# Substitutions in a nanobody modelled against a putative L-lysine-epsilon aminotransferase

Target, a putative L-lysine-epsilon aminotransferase (possibly one domain of it): MNFPVTEENLEETIKNENLALLNIEEAILSNPNKVACIIIEPIQAEGGDNHFRDEFFVGLRNLCDQNEILLIFDEVQTGVGITGKMWAFEHFSAKPDIISFGKKAQVCGVLANKEKFDEIPNNVFRESSRINSTFGGNFIDILRFQLILEVIEKENLVENARIVGEYLLLGLQGLAQKYPDKISNARGRGLMCAVDLPNGAERNKLQELLYQENVIVLSCGDHSIRFRPHLNVSTAEIQMALDKIEVCMAKM

Starting nanobody, numbered sequentially along the chain: QVQLQESGGGLVQAGGSLRLSCAASGTDLFYYMMGWYRQAPGKQREWVAGITMQGRTNYADFVKGRFTISRDNAKNTVFLQMNSLKPEDTAVYYCNRVRSRRGEPAEPWGKGTQVTVSS

This is the structural model for those sequences.
């Protein structure tokens, strides 16, 4: 498991997830045949780097199957190896019907479950003219994505993200243990990690101090920072960032 | 592994009642719509009743008004109360997780519990 769950965090997480599933079921049943899909980030990035249990996705998958609703994972932030698997859905037992991607792929697109859609002979994915967009399946974008995937495979970058991401998470957990009044809730999968500061003002201050030290981090949620290193980052580079985080916290 | 254990079957006279139980291990039934199914000798297994996560119920026409499905998530158990039993209800009864809106069951199956209704 690439993120920490305490007994307190676990109990509240279960309560919130189960309530969400019941609310989703009520919404579906109260709107018969009006819900076509459910879209979710498998790890919520800008919304606070929020993680879900496998059981939540099992419940969500079941709701979708039982009601003939498509499950779509938005993997724009979580895809292409950053979590230590090519796609974040691979961390979970439930599978989406469609994933969306972008950013690290250098192209935006969707992937669909071929077996599920091939059961419908005239589905929208079988004919090139049935799905229109501004770009229409640009050949150059497809080739670029293929080349990116080849580099990721050749250089073993998904495995690097897993290994170096574990190093990053352990380092953040160590800082949270050492400075519990300054940072907390170290969490992540692969290189996609985050921590909380006491409030938004303290978060913004740390982010600014790190920027001055040439460490770029992103804000998320109300009071969190998150990391988005390149897939080929080294443990040495991560340790430099961790050292600078500690120095910057001392100035706060 | 998921295991489903059906019980409560037996021999009963027409017009009688039985209460079937389905206890599960290796899975938390909360996350599933659950169903009861039955299979008479030489016939295909058929859906009898279903219950959603919130407890909404649905029934096959041939049992409507006579059977009641319920669930106790704390005990990880689903029940089927069968009243006004008919000889045509004679079958092996199974519980299962419901996979689709059409009531298609998941795998694996339990052993089932035999219900025999005499005339």
């Amino acid at each position: 498991m690439n993120f920490p769950v305490t007994e307190e965090n676990l109990e509240e997480t279960i309560k919130n997830e189960n309530l969400a599933l019941l609310n989703i079921e009520e919404a579906i049943l109260s709107n018969p045949n009006k819900v076509a899909c459910i879209i979710i980030e498998p790890i919520q990035a800008e919304g606070g780097d929020n993680h879900f249990r496998d059981e939540f996705f099992v419940g969500l998958r079941n709701l979708c199957d039982q009601n003939e609703i498509l499950l779509i994972f938005d993997e724009v932030q979580t895809g292409v190896g950053i979590t230590g698997k090519m796609w974040a859905f691979e961390h979970f037992s439930a599978k989406p019907d469609i994933i969306s991607f972008g950013k690290k792929a250098q192209v935006c697109g969707v992937l669909a479950n071929k077996e599920k859609f091939d059961e419908i002979p005239n589905n929208v994915f079988r004919e090139s003219s049935r799905i229109n967009s501004t770009f229409g399946g640009n050949f150059i974008d497809i080739l670029r994505f293929q080349l990116i995937l080849e580099v990721i495979e050749k250089e073993n970058l998904v495995e690097n993200a897993r290994i170096v991401g574990e190093y990053l998470l352990l380092g953040l957990q160590g800082l949270a243990q050492k400075y519990p009044d300054k940072i907390s809730n170290a969490r992540g999968r692969g290189l996609m990690c985050a921590v909380d500061l006491p409030n938004g003002a303290e978060r913004n201050k740390l982010q600014e101090l790190l920027y001055q030290e040439n460490v770029i981090v992103l804000s998320c949620g109300d009071h969190s920072i998150r990391f988005r290193p390149h897939l080929n980052v080294s443990t040495a580079e991560i340790q430099m960032a961790l050292d600078k985080i500690e120095v910057c916290m001392a100035k706060m | 592994q998921v295991q489903l254990q059906e019980s409560g079957g037996g021999l009963v006279q027409a017009g009688g009642s039985l209460r079937l139980s389905c206890a599960a291990s290796g899975t938390d039934l909360f996350y599933y719509m659950m169903g009861w199914y039955r299979q008479a000798p030489g016939k295909q297994r058929e859906w009898v009743a279903g219950i959603t996560m919130q407890g909404r119920t649905n029934y096959a026409d041939f049992v409507k008004g006579r059977f009641t499905i319920s669930r106790d998530n704390a005990k990880n158990t689903v029940f089927l109360q069968m009243n006004s039993l008919k000889p045509e209800d004679t079958a092996v009864y199974y519980c299962n997780r419901v996979r689709s809106r059409r009531g298609e069951p998941a795998e694996p199956w339990g052993k089932g519990t035999q219900v025999t209704v005499s005339s």

All structures and effects reported here come from computer prediction, not from measurement.

## 1. What does Phe30Glu/Thr52Ala do to the starting nanobody?

Predicted affinity decreases sharply. In the parent, CDR1 residue Phe30 rests on target Asn18 and Leu22, while Thr52 in CDR2 only grazes the target. The variant has no reliable pose, but a carboxylate is plausibly a poor partner for leucine.

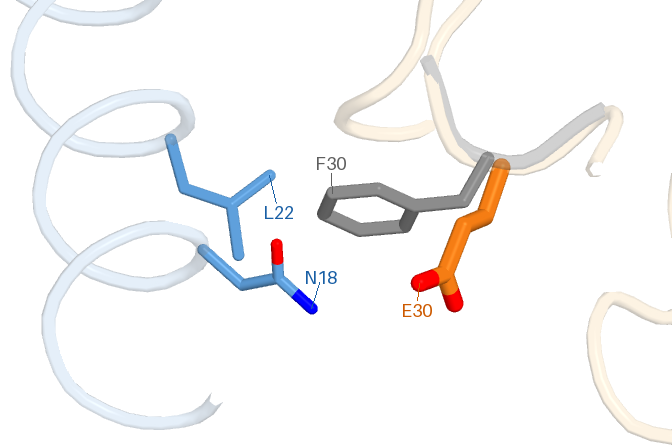
Phe30Glu laid onto the parent's pose, with the old side chain gray, the new one orange and target Asn18 and Leu22 blue. Each close-up shows one of several predicted models, with close polar atoms joined by dashes; the text goes by what most predictions agree on, which may be fewer bonds.

## 2. How does Thr52Val/Gln54Ile fare?

This variant is predicted to bind more tightly and becomes the parent. Val52 packs against target Glu25, which threonine only brushed, although binder Met53 stops packing there. Ile54 gives up glutamine's hydrogen bond to the backbone of target Leu22, but keeps its other contacts and reaches Glu26. Nonpolar side chains may suit the leucine and the glutamates' carbon stems on this helix, though neither substitution is tested alone.

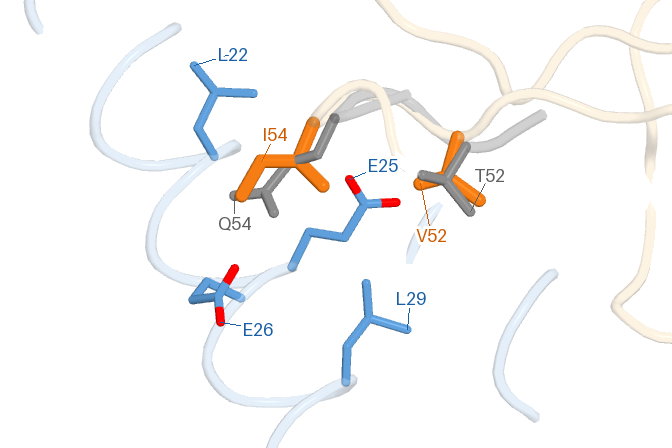
Thr52Val/Gln54Ile beside target Leu22, Glu25, Glu26 and Leu29.

## 3. What follows from Tyr32Arg/Ser100Gly?

The variant is predicted to bind much more weakly. The parent's Tyr32 lies against target Asn62, and its Ser100, in CDR3, skims Asp65 and Gln66. Losing a flat ring or loosening the loop with glycine could be responsible, but the model offers no dependable arrangement to check.

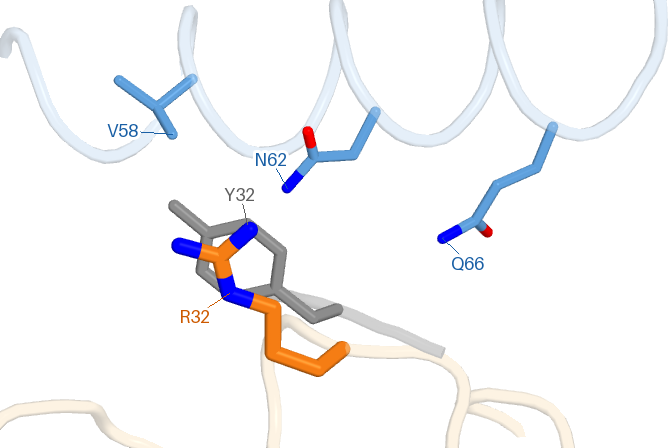
Tyr32Arg near target Val58, Asn62 and Gln66.

## 4. Where does Ile54Val/Ser100Met lead?

It leads to a large decrease in predicted affinity. The shorter Val54 no longer reaches target Glu26, and binder Met53 shifts its packing from Leu22 to Glu25. Met100 now leans on target Gln66, and binder Arg101 gains a salt bridge to target Glu119. Thinner coverage around Leu22 and Glu26 may outweigh these gains, though the contacts hardly explain so large a drop.

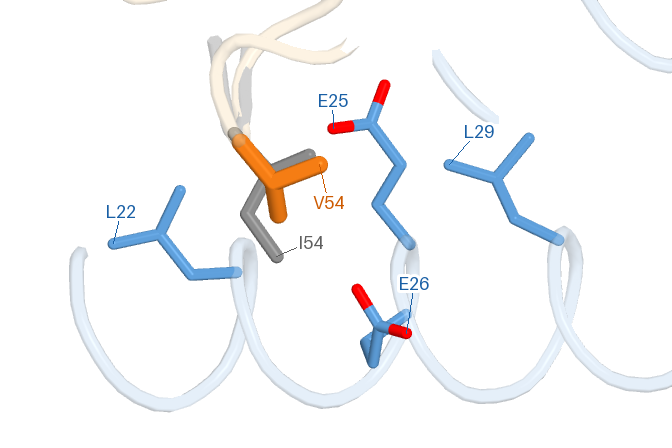
Ile54Val with target Leu22, Glu25, Glu26 and Leu29.

## 5. What is the effect of Phe30Ile/Arg101Gln?

Binding is predicted to be far weaker. In the parent, Arg101 hydrogen-bonds to target Asn33, packs on Gln66 and Glu68, and forms a salt bridge with Glu68. Neutral glutamine cannot supply that charge, and Ile30 offers target Leu22 less surface than a ring does. With the variant's placement uncertain, both explanations are inferences.

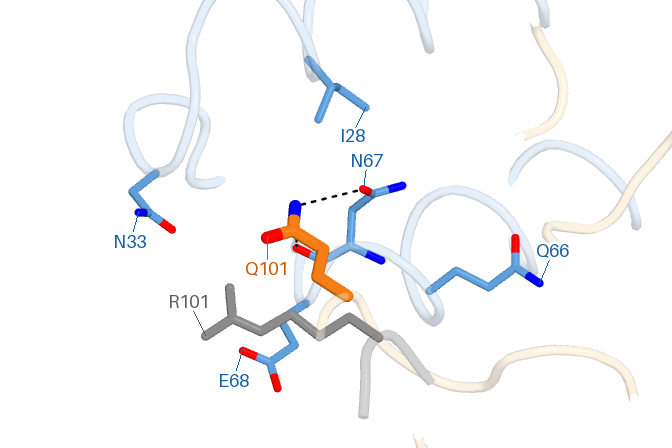
Arg101Gln near target Asn33, Gln66, Asn67 and Glu68.

## 6. How does Tyr32Ala/Ile54Thr compare with the parent?

Predicted affinity decreases. Ala32 loses the ring's contact with target Asn62 and merely brushes Gln66. Thr54 adds a hydrogen bond to target Glu25 but lets go of Glu26, while binder Arg102 gains a salt bridge to Glu68. The new polar contacts apparently fail to repay the lost packing.

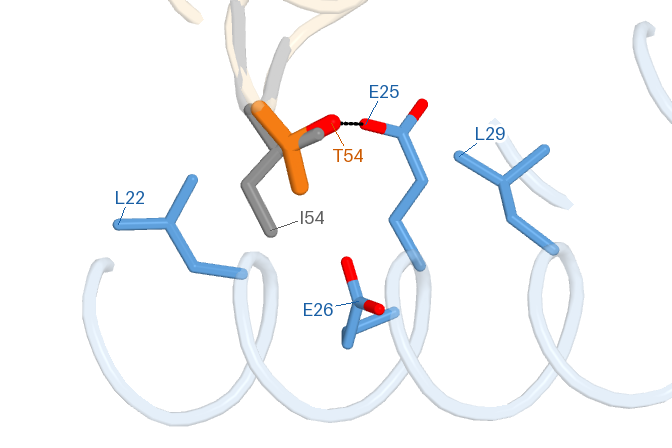
Ile54Thr beside target Leu22, Glu25, Glu26 and Leu29.

## 7. What happens with Phe30Trp/Tyr31Asn?

This pair is predicted to bind far more weakly. The parent's Tyr31 hydrogen-bonds to target Asn18 and Arg53, packs against Asn18, Leu21, Glu55 and Gly59, and makes a backbone hydrogen bond with Asn62. Asparagine is probably too short to span that site. The model cannot place the variant with confidence, so the fit of the larger Trp30 is unknown.

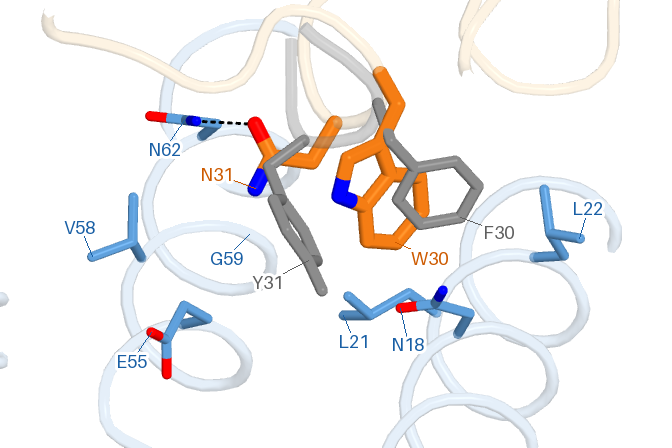
Phe30Trp/Tyr31Asn among target Asn18, Leu21, Leu22, Glu55, Gly59 and Asn62.

## 8. And what about Tyr31Asn/Arg101His?

Predicted affinity again decreases steeply, and no trustworthy pose emerges. Binder Phe30 is intact this time, which strengthens the suspicion that Tyr31 matters. However, histidine is shorter than arginine and mostly uncharged, so losing the salt bridge to target Glu68 could also account for the result.

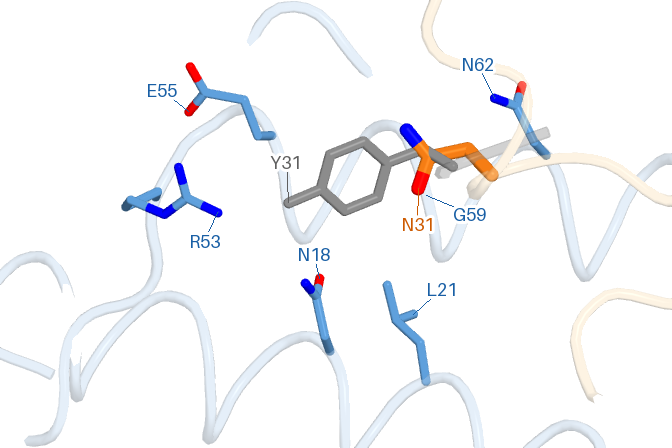
Tyr31Asn near target Asn18, Leu21, Arg53, Glu55, Gly59 and Asn62.

## 9. What does Met53Phe/Ser100Gly change?

The variant is predicted to bind much more weakly. The parent's Met53 nestles among target Leu21, Leu22 and Leu63, with a backbone hydrogen bond to Glu25. A rigid ring may fit there less well than flexible methionine. The pose is unresolved, though, and Ser100Gly also appears in the much weakened prediction for variant 3.

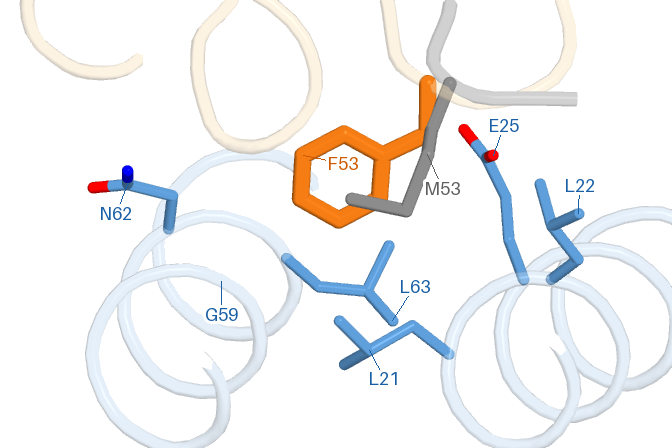
Met53Phe by target Leu21, Leu22, Glu25 and Leu63.

## 10. How does the nanobody respond to Ile54Tyr/Arg101Ser?

Its predicted affinity decreases greatly. Tyrosine may be too bulky where Ile54 meets target Leu22, Glu25 and Glu26, and serine has neither the reach nor the charge to pair with Glu68. No convincing complex is available to separate these possibilities.

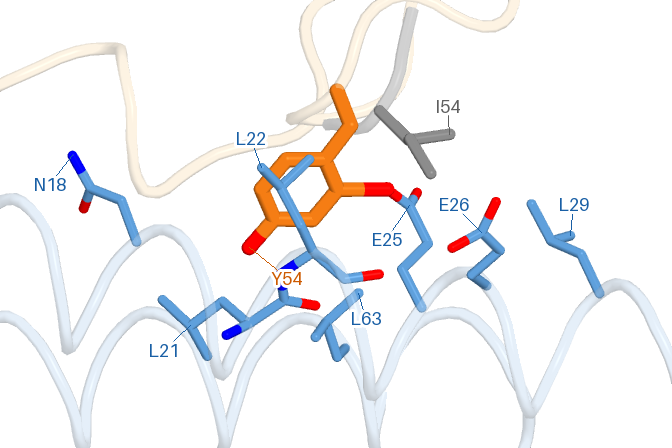
Ile54Tyr near target Leu22, Glu25, Glu26 and Leu29.

## 11. What comes of Tyr32Thr/Met33Asn?

Much weaker binding is predicted, with no settled pose. Since the parent's Met33 only grazes target Gln66, the likelier cause is removal of the Tyr32 ring from Asn62. That reading agrees with the arginine and alanine variants at position 32, although each also carries another substitution.

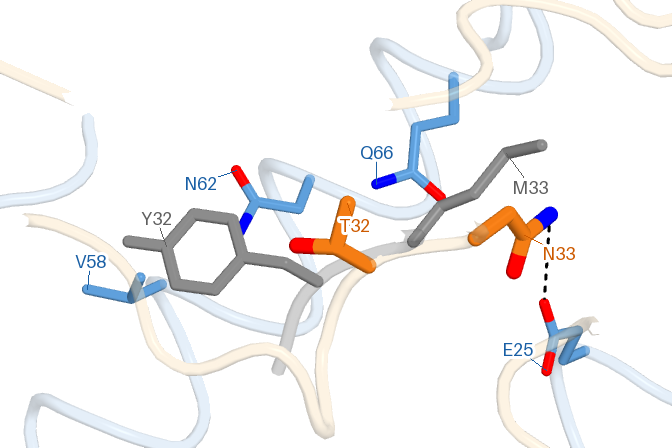
Tyr32Thr/Met33Asn with target Glu25, Val58, Asn62 and Gln66.

## 12. What does Arg56Tyr/Arg101Asn do?

It brings a large decrease in predicted affinity. In the parent, Arg56 of CDR2 lies on target Leu29 and Arg101 pairs with Glu68. Removing both positive charges probably suits this glutamate-rich surface poorly, but the variant's position is too uncertain to show which matters more.

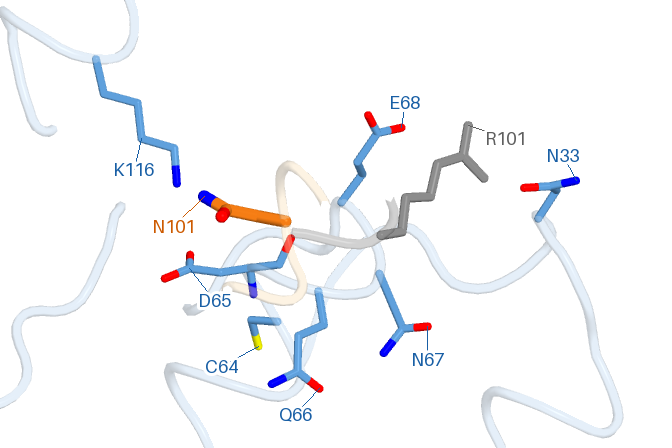
Arg101Asn laid onto the parent's pose, near target Asn33, Asp65, Gln66 and Glu68.

## 13. How does Leu29Ile/Met33Lys fare?

The variant is predicted to bind more tightly and is carried forward as the parent. Binder position 29 has no persistent target contact before or after, and Lys33 skims target Gln66 just as methionine did. The contacts therefore do not explain the gain. A subtle reshaping of CDR1, or extra positive charge near an acidic surface, might contribute.

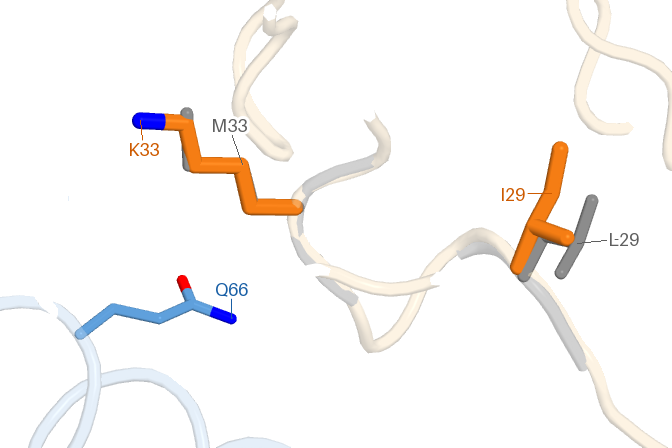
Leu29Ile/Met33Lys with target Gln66.

## 14. What is the result of Phe30Lys/Met53Leu?

Predicted affinity decreases markedly, and the model finds no secure placement. Both of the original binder residues touch target Leu22. Lysine puts a charge where a ring sat, while branched leucine may not follow methionine's path between target Leu21 and Leu63.

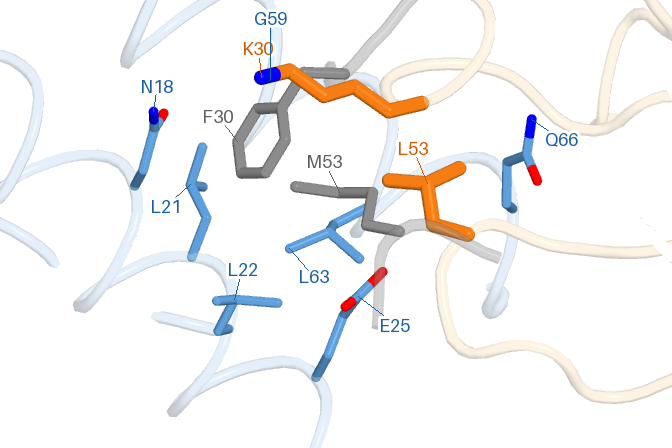
Phe30Lys/Met53Leu among target Asn18, Leu21, Leu22, Glu25 and Leu63.

## 15. What follows from Met53Gln/Arg99Asp?

This variant is predicted to bind far more weakly. Glutamine resembles methionine in length but would bring a polar amide to the target's leucine cluster. The parent's Arg99 lightly touches target Asp65 and Gln66, so an aspartate there could be repelled by Asp65. Without a credible pose, neither idea can be checked.

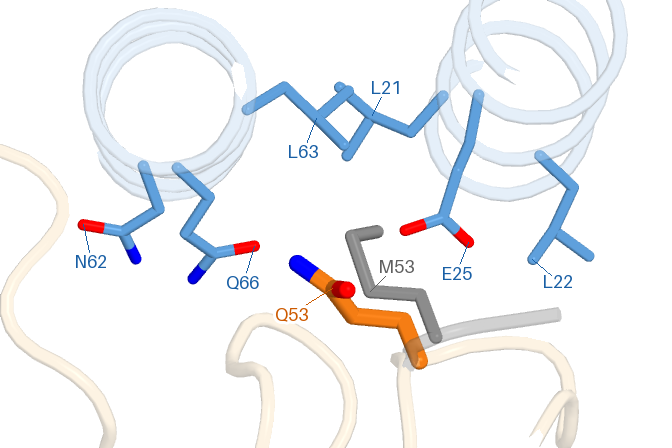
Met53Gln laid onto the parent's pose, near target Leu21, Leu22, Glu25 and Leu63.

## What does this target want from a binder?

The best design is variant 13, which carries Leu29Ile/Met33Lys/Thr52Val/Gln54Ile. It is predicted to bind much more tightly than the starting nanobody, and its modelled interface is moderately confident.

Final sequence: QVQLQESGGGLVQAGGSLRLSCAASGTDIFYYKMGWYRQAPGKQREWVAGIVMIGRTNYADFVKGRFTISRDNAKNTVFLQMNSLKPEDTAVYYCNRVRSRRGEPAEPWGKGTQVTVSS

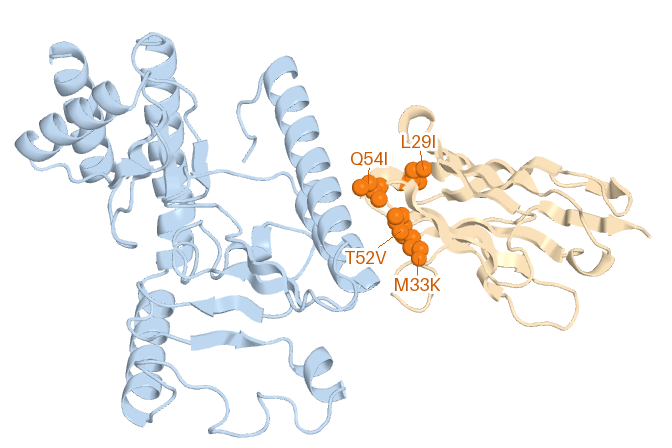
The final complex, with the target pale blue, the binder pale orange and the side chains of Leu29Ile/Met33Lys/Thr52Val/Gln54Ile as orange spheres.

Because substitutions come in pairs, preferences at single positions are inferred. In CDR1, the predictions favor aromatic rings: Phe30 on target Asn18 and Leu22, Tyr31 reaching from Asn18 to Arg53 and Glu55, and Tyr32 on Asn62. Ile29 and Lys33 are favored together, without a clear contact to explain why.

In CDR2, they favor flexible, nonpolar Met53 among target Leu21, Leu22 and Leu63, flanked by Val52 and Ile54 along the helix bearing Glu25 and Glu26. Long, positive side chains complete the interface, with Arg56 pairing with target Glu26 in the final model and Arg101 with Glu68. Binder Val98 adds a backbone hydrogen bond to target Gln66.

The predictions argue against replacing the CDR1 rings, Met53 or Arg101, against a smaller or much bulkier residue at 54, and against trading close packing for extra polar contacts.